# Side-chain swaps in a minibinder against a bacterial type III effector

The target was a bacterial type III effector, or possibly one domain of it.

Target sequence: MALGFGMKMELQQFLDALASSPEKIEFETTMAVIEDNYDFTPAAFTNGNTQNDANENNGSCKIFAFGLLNALDKEATLACFGRFYREDVLLHPENNDHQNIRNFMVTGWEGIQFETSALTAK

Starting binder: VSDEEARRILTPEEFAEFQRASKREKRRAARLFRRIYEARRDPDPAAFARELAARREAKLNFLALQIRDRILRRRRRRRRRGGRRRA

Folding the sequences together gives this model.
């Protein structure tokens, strides 16, 4: 079996899982899929009221870039954060952790602007 | 906190309690998240249009950056191969 089919199916399998079982997505799985399918370059980006320098919040940087490249809506992009979103943020609306997730919940794609390219397809 | 990280930090008894509490919390989170996710199937039309436009604009800006980066990478490769010793 060619490994090339595995990589392409792995991305599509992830996107299918995101659509059908978003509550089961784990952050580590999102990171692995991104790493397997893209070359990452740290990039500065704005997310609502948060300014992120390159290398400050690489998980968020990767997920927002991944969401743009795969046409994910706001909630599908949030689901890529796994338990950071659905447990840490969603169950604790009064907390101030995970500011990139919380800001994206408010401003969504309107608040996202990259200064450089973060992801390039392999 | 992952189960693997919790297992390393906690005693076996503490980890068993973490597993029970984590399981209940994960089910609650999954139910809340599923309701939010299902609610987006029939969005307010104006909000849906704004989100789609915003995503498309952000994507276009991002793709422009990708094109710029590809051009710069080709220039750096050409300088290393054909342009070394120019400086």
């Amino acid at each position: 079996m060619a490994l090339g089919f595995g990589m392409k199916m792995e991305l599509q399998q992830f996107l299918d899982a995101l659509a059908s079982s978003p509550e089961k997505i784990e952050f580590e799985t999102t990171m692995a899929v991104i790493e397997d399918n893209y070359d990452f370059t740290p990039a500065a980006f704005t997310n609502g009221n948060t300014q992120n320098d390159a290398n400050e919040n690489n998980g968020s940087c990767k997920i927002f870039a991944f969401g743009l490249l795969n046409a994910l809506d706001k909630e599908a992009t949030l689901a890529c954060f796994g338990r950071f979103y659905r447990e840490d943020v969603l169950l604790h609306p009064e907390n101030n952790d995970h500011q990139n997730i919380r800001n994206f919940m408010v401003t969504g794609w309107e608040g996202i602007q990259f200064e450089t390219s973060a992801l390039t397809a392999k | 906190v992952s189960d693997e990280e919790a297992r390393r930090i906690l005693t076996p008894e503490e980890f068993a309690e973490f597993q029970r509490a984590s399981k209940r919390e994960k089910r609650r989170a999954a139910r809340l998240f599923r309701r939010i996710y299902e609610a987006r199937r029939d969005p307010d039309p104006a909000a849906f249009a704004r989100e789609l436009a915003a995503r498309r604009e952000a994507k276009l800006n991002f793709l422009a950056l990708q094109i710029r980066d590809r051009i710069l990478r080709r220039r750096r490769r050409r300088r290393r191969r054909g342009g070394r010793r120019r400086a």

All structures and binding outcomes here came from prediction, not from measurement.

## E5Q + N61R

On this prediction, E5Q + N61R would make binding stronger. Binder position 5, in the first helix, had no steady target contact before or after. In the third helix, R61 brushed target Q113, which the shorter asparagine had not, and binder D69 gained a hydrogen bond to target S117. Neither swap was tested alone, and both entered the template, the best design so far.

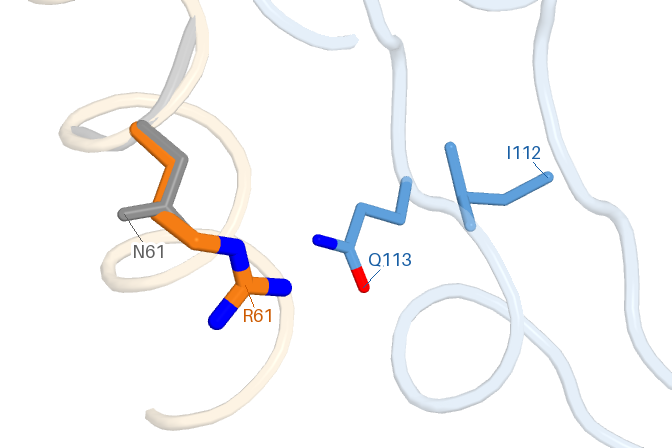
N61R is shown near target I112 and Q113, with the old side chain gray, the new one orange and target residues blue. Only one of the repeated predictions is pictured each time, with dashes for its possible hydrogen bonds; the discussion ignores those that don't recur across predictions.

## A54I + F62Y + R70E

A54I + F62Y + R70E probably made a worse binder, by the computed ranking. All three lay in the third helix. I54, like alanine, rested on target W109 and E110. Y62 kept most of the phenylalanine's packing and added hydrogen bonds to the target backbone at A118 and L119. Position 70 made no steady contact either way, while binder E51 left target K74. These contacts did not clearly explain the decline, and the template stood.

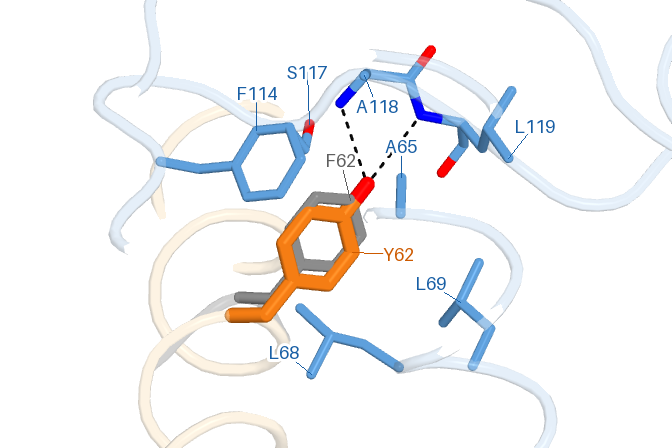
F62Y is shown among target A65, L68, L69, F114, A118 and L119.

## S22Y + K59R + F62Y

With S22Y + K59R + F62Y, the predicted interaction was reinforced. Binder position 22, in the second helix, stayed off the target. K59 had only leaned on target L68, whereas R59 also hydrogen-bonded to the backbone of target L68 and L69. Y62 again set its ring among target A65, L68, L69 and F114 and bonded to the A118 and L119 backbone. These bonds plausibly outweighed the loss of binder E25 and K26 contacts. All three swaps joined the template.

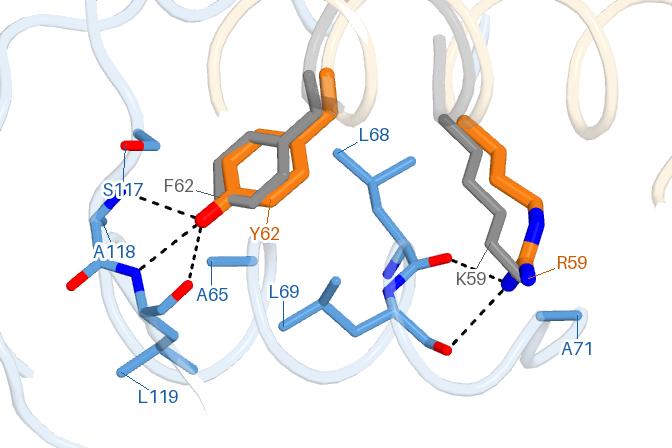
F62Y and K59R are shown with target L68, L69, A71, A118 and L119.

## R41K + Q66V

R41K + Q66V probably left the binder holding the target more tightly in the model. Position 41, in a binder loop, made no steady contact. In the third helix, Q66 had hydrogen-bonded to the backbone of target L119. Valine gave that up but kept the packing on target S117 and added T120. A compact nonpolar group may have fitted this spot better, although the swap was not isolated. This design became the template.

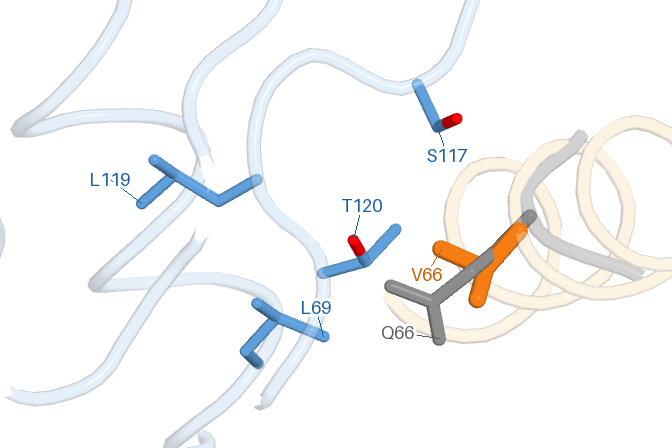
Q66V is shown beside target S117, L119 and T120.

## F33Y + V66I

The F33Y + V66I mutant had diminished predicted binding. In the binder's second helix, Y33 only grazed target A71, as phenylalanine had. I66 met the same target S117 and T120 as valine, so its extra carbon found no new partner. Binder R68 lost its hydrogen bond to the target E115 backbone, a possible cost, but the cause remained unclear. Both swaps were dropped.

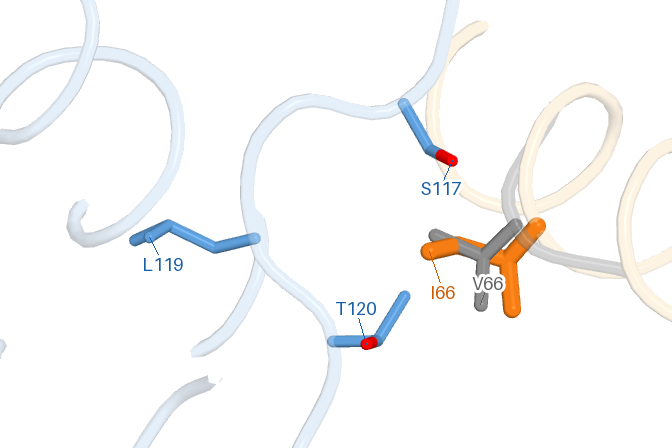
V66I is shown beside target S117, L119 and T120.

## E51Y + R59L

On this prediction, E51Y + R59L would weaken binding. Binder position 51 remained at the fringe, near target K74 and W109. L59 packed against target L69, but a hydrocarbon side chain could not reproduce arginine's hydrogen bonds to the target L68 and L69 backbone. Their loss was the likelier explanation, and binder A58 also left target W109. The template was kept.

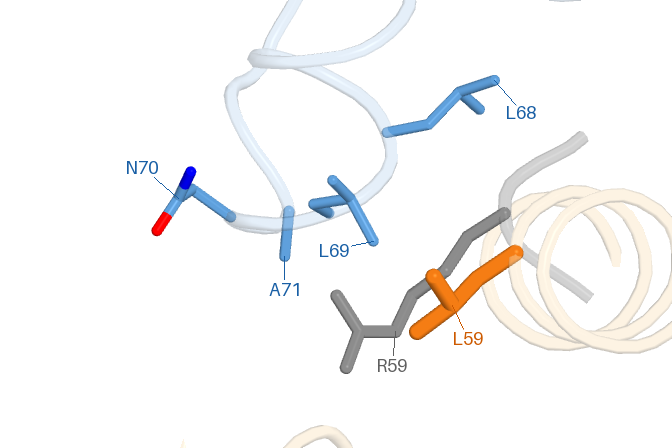
R59L is shown with target L68, L69, N70 and A71.

## R61I + D69Y

R61I + D69Y was probably a neutral change for predicted binding. In the template, R61 hydrogen-bonded to the target I112 backbone, while I61 had no steady partner. Binder Y69 traded aspartate's hydrogen bonds with target S117 for packing on S117 and T120. The ring may have compensated, or the lost bonds may have mattered little. Neither swap was adopted.

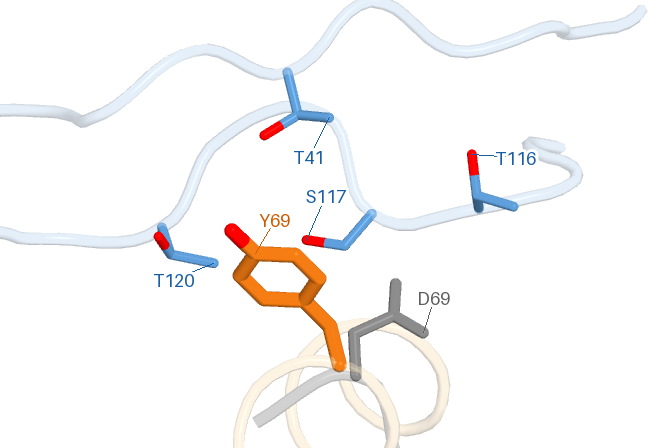
D69Y is shown with target T41, T116, S117 and T120.

## R55A + L65R + D69L

Due to R55A + L65R + D69L, the modelled interaction was severely undermined. In the third helix, A55 still touched target W109 but lost arginine's packing on D73 and its bond to the A71 backbone. Binder L65 had lain along target F114 through S117. R65 bonded to the F114 and E115 backbone but packed only on E115. Binder L69 lost the hydrogen bonds to target S117. With three sites disturbed, no single swap could be blamed, and all were discarded.

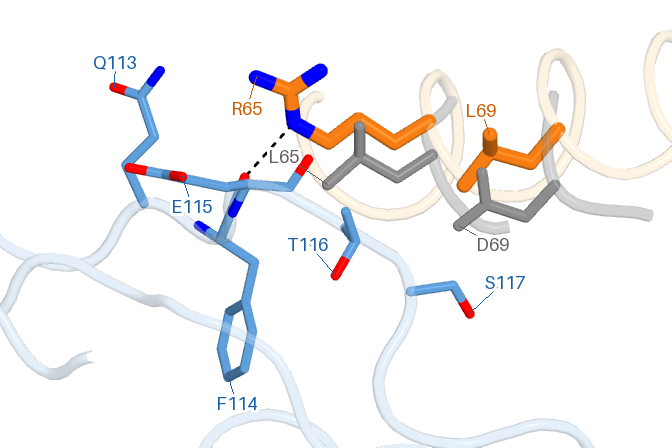
L65R and D69L are shown along target Q113 through S117.

## A54I

A54I alone probably left the binder more tightly bound, according to the prediction. The template's alanine packed only on target E110, whereas isoleucine also reached W109. A branched hydrocarbon against a tryptophan ring buries nonpolar surface, which likely explained the gain, even though binder V66 left target T120. The earlier decline with A54I therefore probably reflected its companion swaps or a different template. I54 was carried forward.

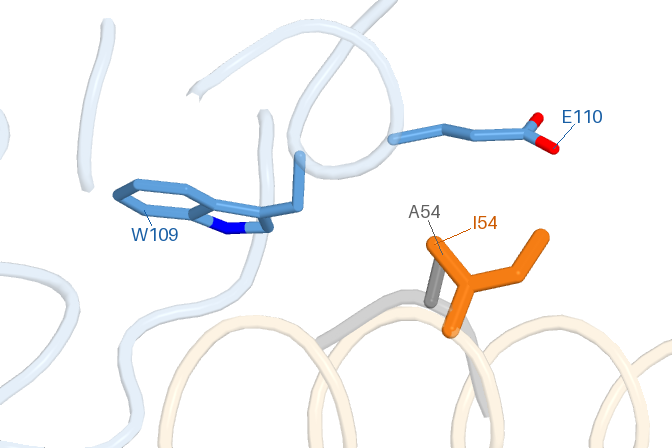
A54I is shown against target W109 and E110.

## I54M

In the I54M mutant, predicted binding was essentially preserved. Methionine kept target E110 but lost W109. That contact thus could not be the whole story behind isoleucine's advantage over alanine, and nonpolar bulk itself may have helped. The template retained I54.

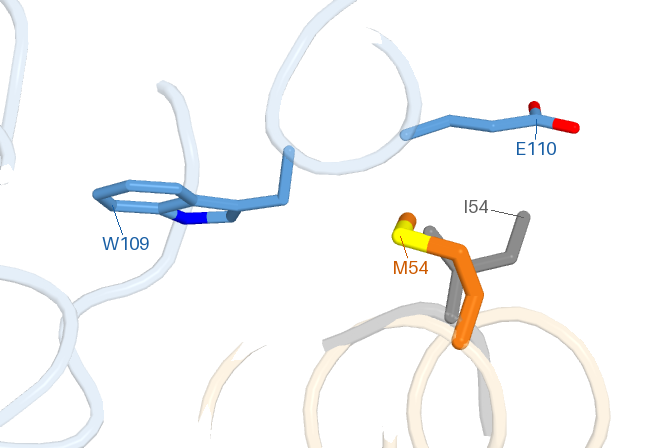
I54M is shown against target W109 and E110.

## R55K + R68Y

On this prediction, R55K + R68Y would make binding much weaker. K55 kept the positive charge and packed on target L72, D73 and W109, but lost the bond to the A71 backbone. Binder Y68 made no steady contact, where arginine had bonded to the target E115 backbone. Arginine's broad guanidinium group may have suited these backbone sites better, though the two losses could not be separated. The template was unchanged.

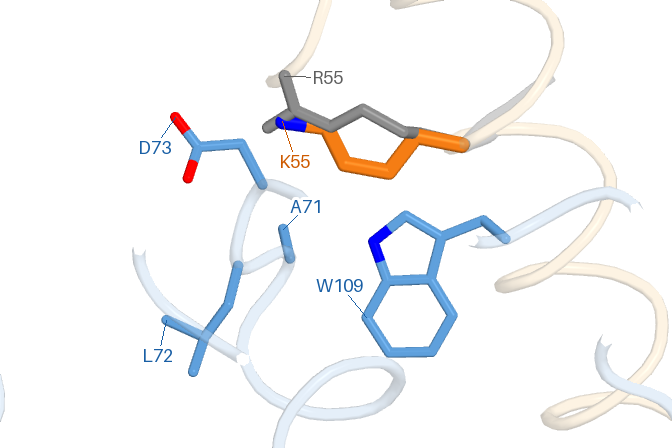
R55K is shown with target A71, L72, D73 and W109.

## R59D + L65I

R59D + L65I probably made a far worse binder in the computed comparison. Short, acidic D59 barely reached target L68 and could not donate hydrogen bonds to backbone carbonyls. Binder I65 kept leucine's partners, target F114 through S117. Binder R55 also shifted, and I54 left target W109. The contacts pointed more toward position 59, although isoleucine's different shape could have contributed. Neither swap was kept.

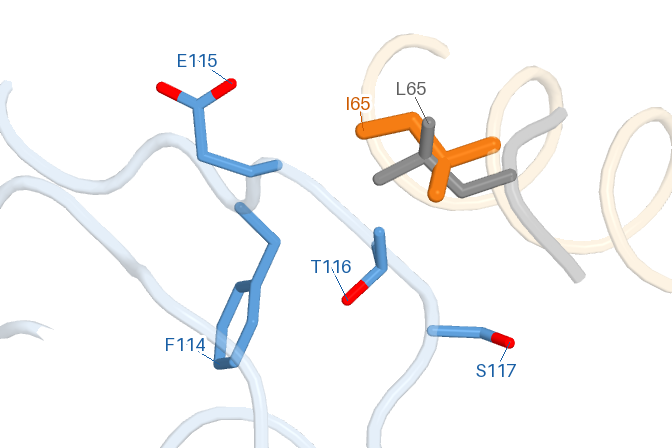
L65I is shown along target F114, E115, T116 and S117.

## R59K + R61E

With R59K + R61E, the predicted interaction was largely undisturbed. Lysine, another long, positively charged donor, this time maintained the hydrogen bonds to the target L68 and L69 backbone. Binder E61 lost the bond to target I112, as I61 had, again suggesting that this bond was dispensable. The template stayed in place.

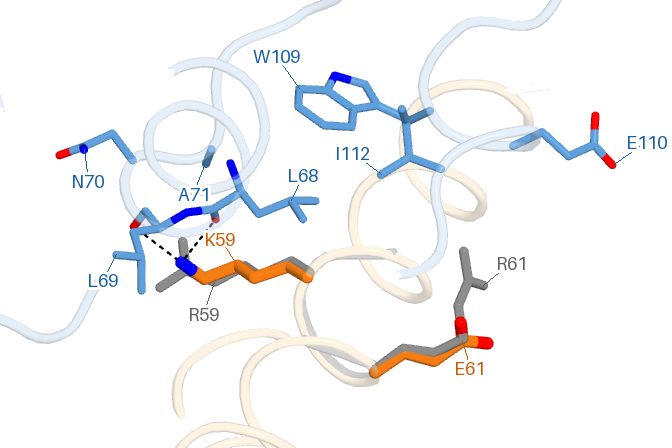
R59K and R61E are shown with target L68, L69, A71, W109 and I112.

## L32I + R59E

L32I + R59E probably left the binder less tightly bound in the model. In the second helix, I32 lost only a glancing contact with target A71. E59 skimmed target L68 and A71 without the backbone hydrogen bonds. As with leucine and aspartate, removing the donor at binder position 59 seemed the likelier cause. This design was set aside.

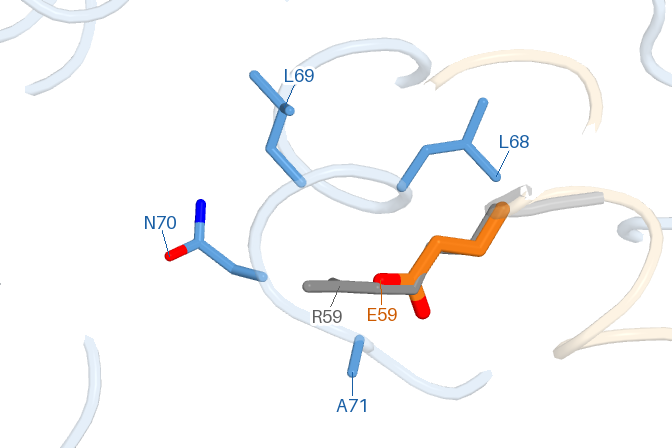
R59E is shown with target L68, L69, N70 and A71.

## R61A + V66Q + D69P

The R61A + V66Q + D69P mutant had sharply diminished predicted binding. Binder A61 lost target I112, while Q66 hydrogen-bonded to target S117 and the L119 backbone. P69 lost aspartate's bonds to S117, and neighboring binder R68 let go of target E115. Proline lacks a backbone amide hydrogen and may have distorted the third helix, though reversing Q66V could also have cost something. The template stood.

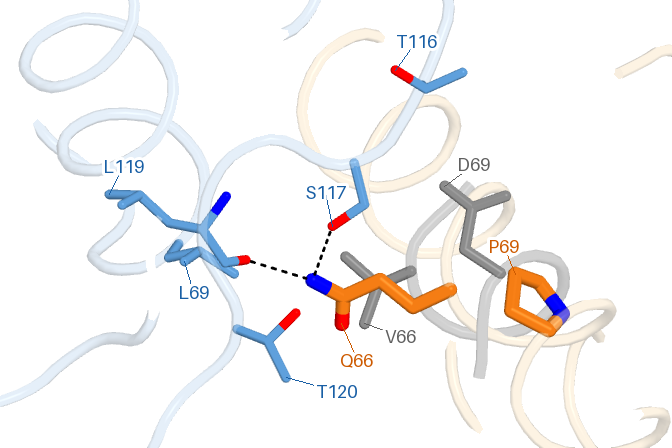
V66Q and D69P are shown with target T116, S117, L119 and T120.

## Y62V + L65Y

On this prediction, Y62V + L65Y would make binding far weaker. The complex could not be placed reliably, so the new contacts were unknown. Valine removed the ring and hydroxyl that had engaged the target pocket around F114, while tyrosine added bulk where leucine had lain along target F114 through S117. Either could have disrupted the fit, and both were discarded.

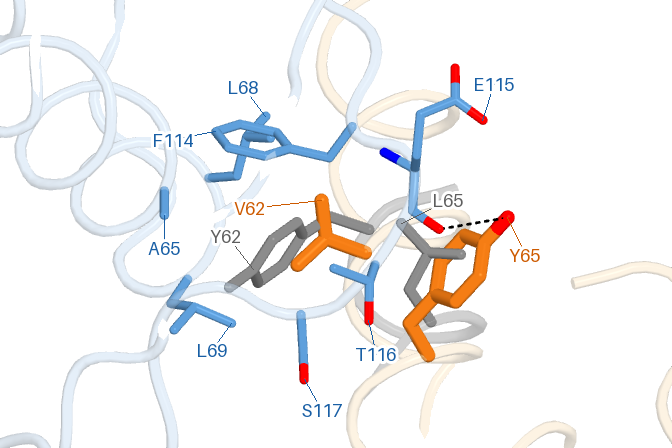
Y62V and L65Y are shown with target A65, L68, L69 and F114 through S117.

## The final design

The best design was the template that followed A54I alone. It carried E5Q + S22Y + R41K + A54I + K59R + N61R + F62Y + Q66V and was predicted to bind far better than the start, with a confidently modelled interface.

Final binder: VSDEQARRILTPEEFAEFQRAYKREKRRAARLFRRIYEARKDPDPAAFARELAIRREARLRYLALVIRDRILRRRRRRRRRGGRRRA

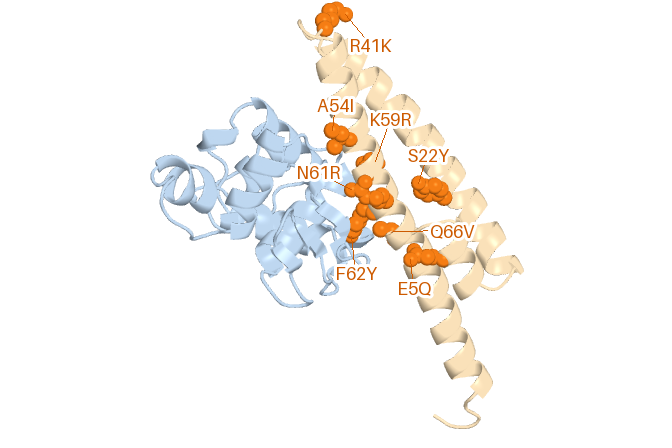
The whole final complex is shown with the target pale blue, the binder pale orange and side chains that differ from the start as orange spheres.

## What this target wanted

The predictions favored an interface carried by the binder's third helix. At its center, they favored tyrosine at 62, packing among target A65, L68, L69 and F114 and bonding to the A118 and L119 backbone. Beside it, they favored leucine at 65 along target F114 through S117 and compact valine at 66 on S117. Near target W109 and E110, binder position 54 did better with isoleucine or methionine than with alanine.

Around this core, the predictions favored long, basic donors for the target backbone: arginine or lysine at binder position 59, arginine at 55 and, less certainly, arginine at 68. Position 61 appeared tolerant, and 69 accepted aspartate or tyrosine.

They disfavored acidic residues or leucine at binder position 59, proline within the third helix, and replacement of R55, Y62 or L65. These warnings all came from combined swaps, so each remained an inference.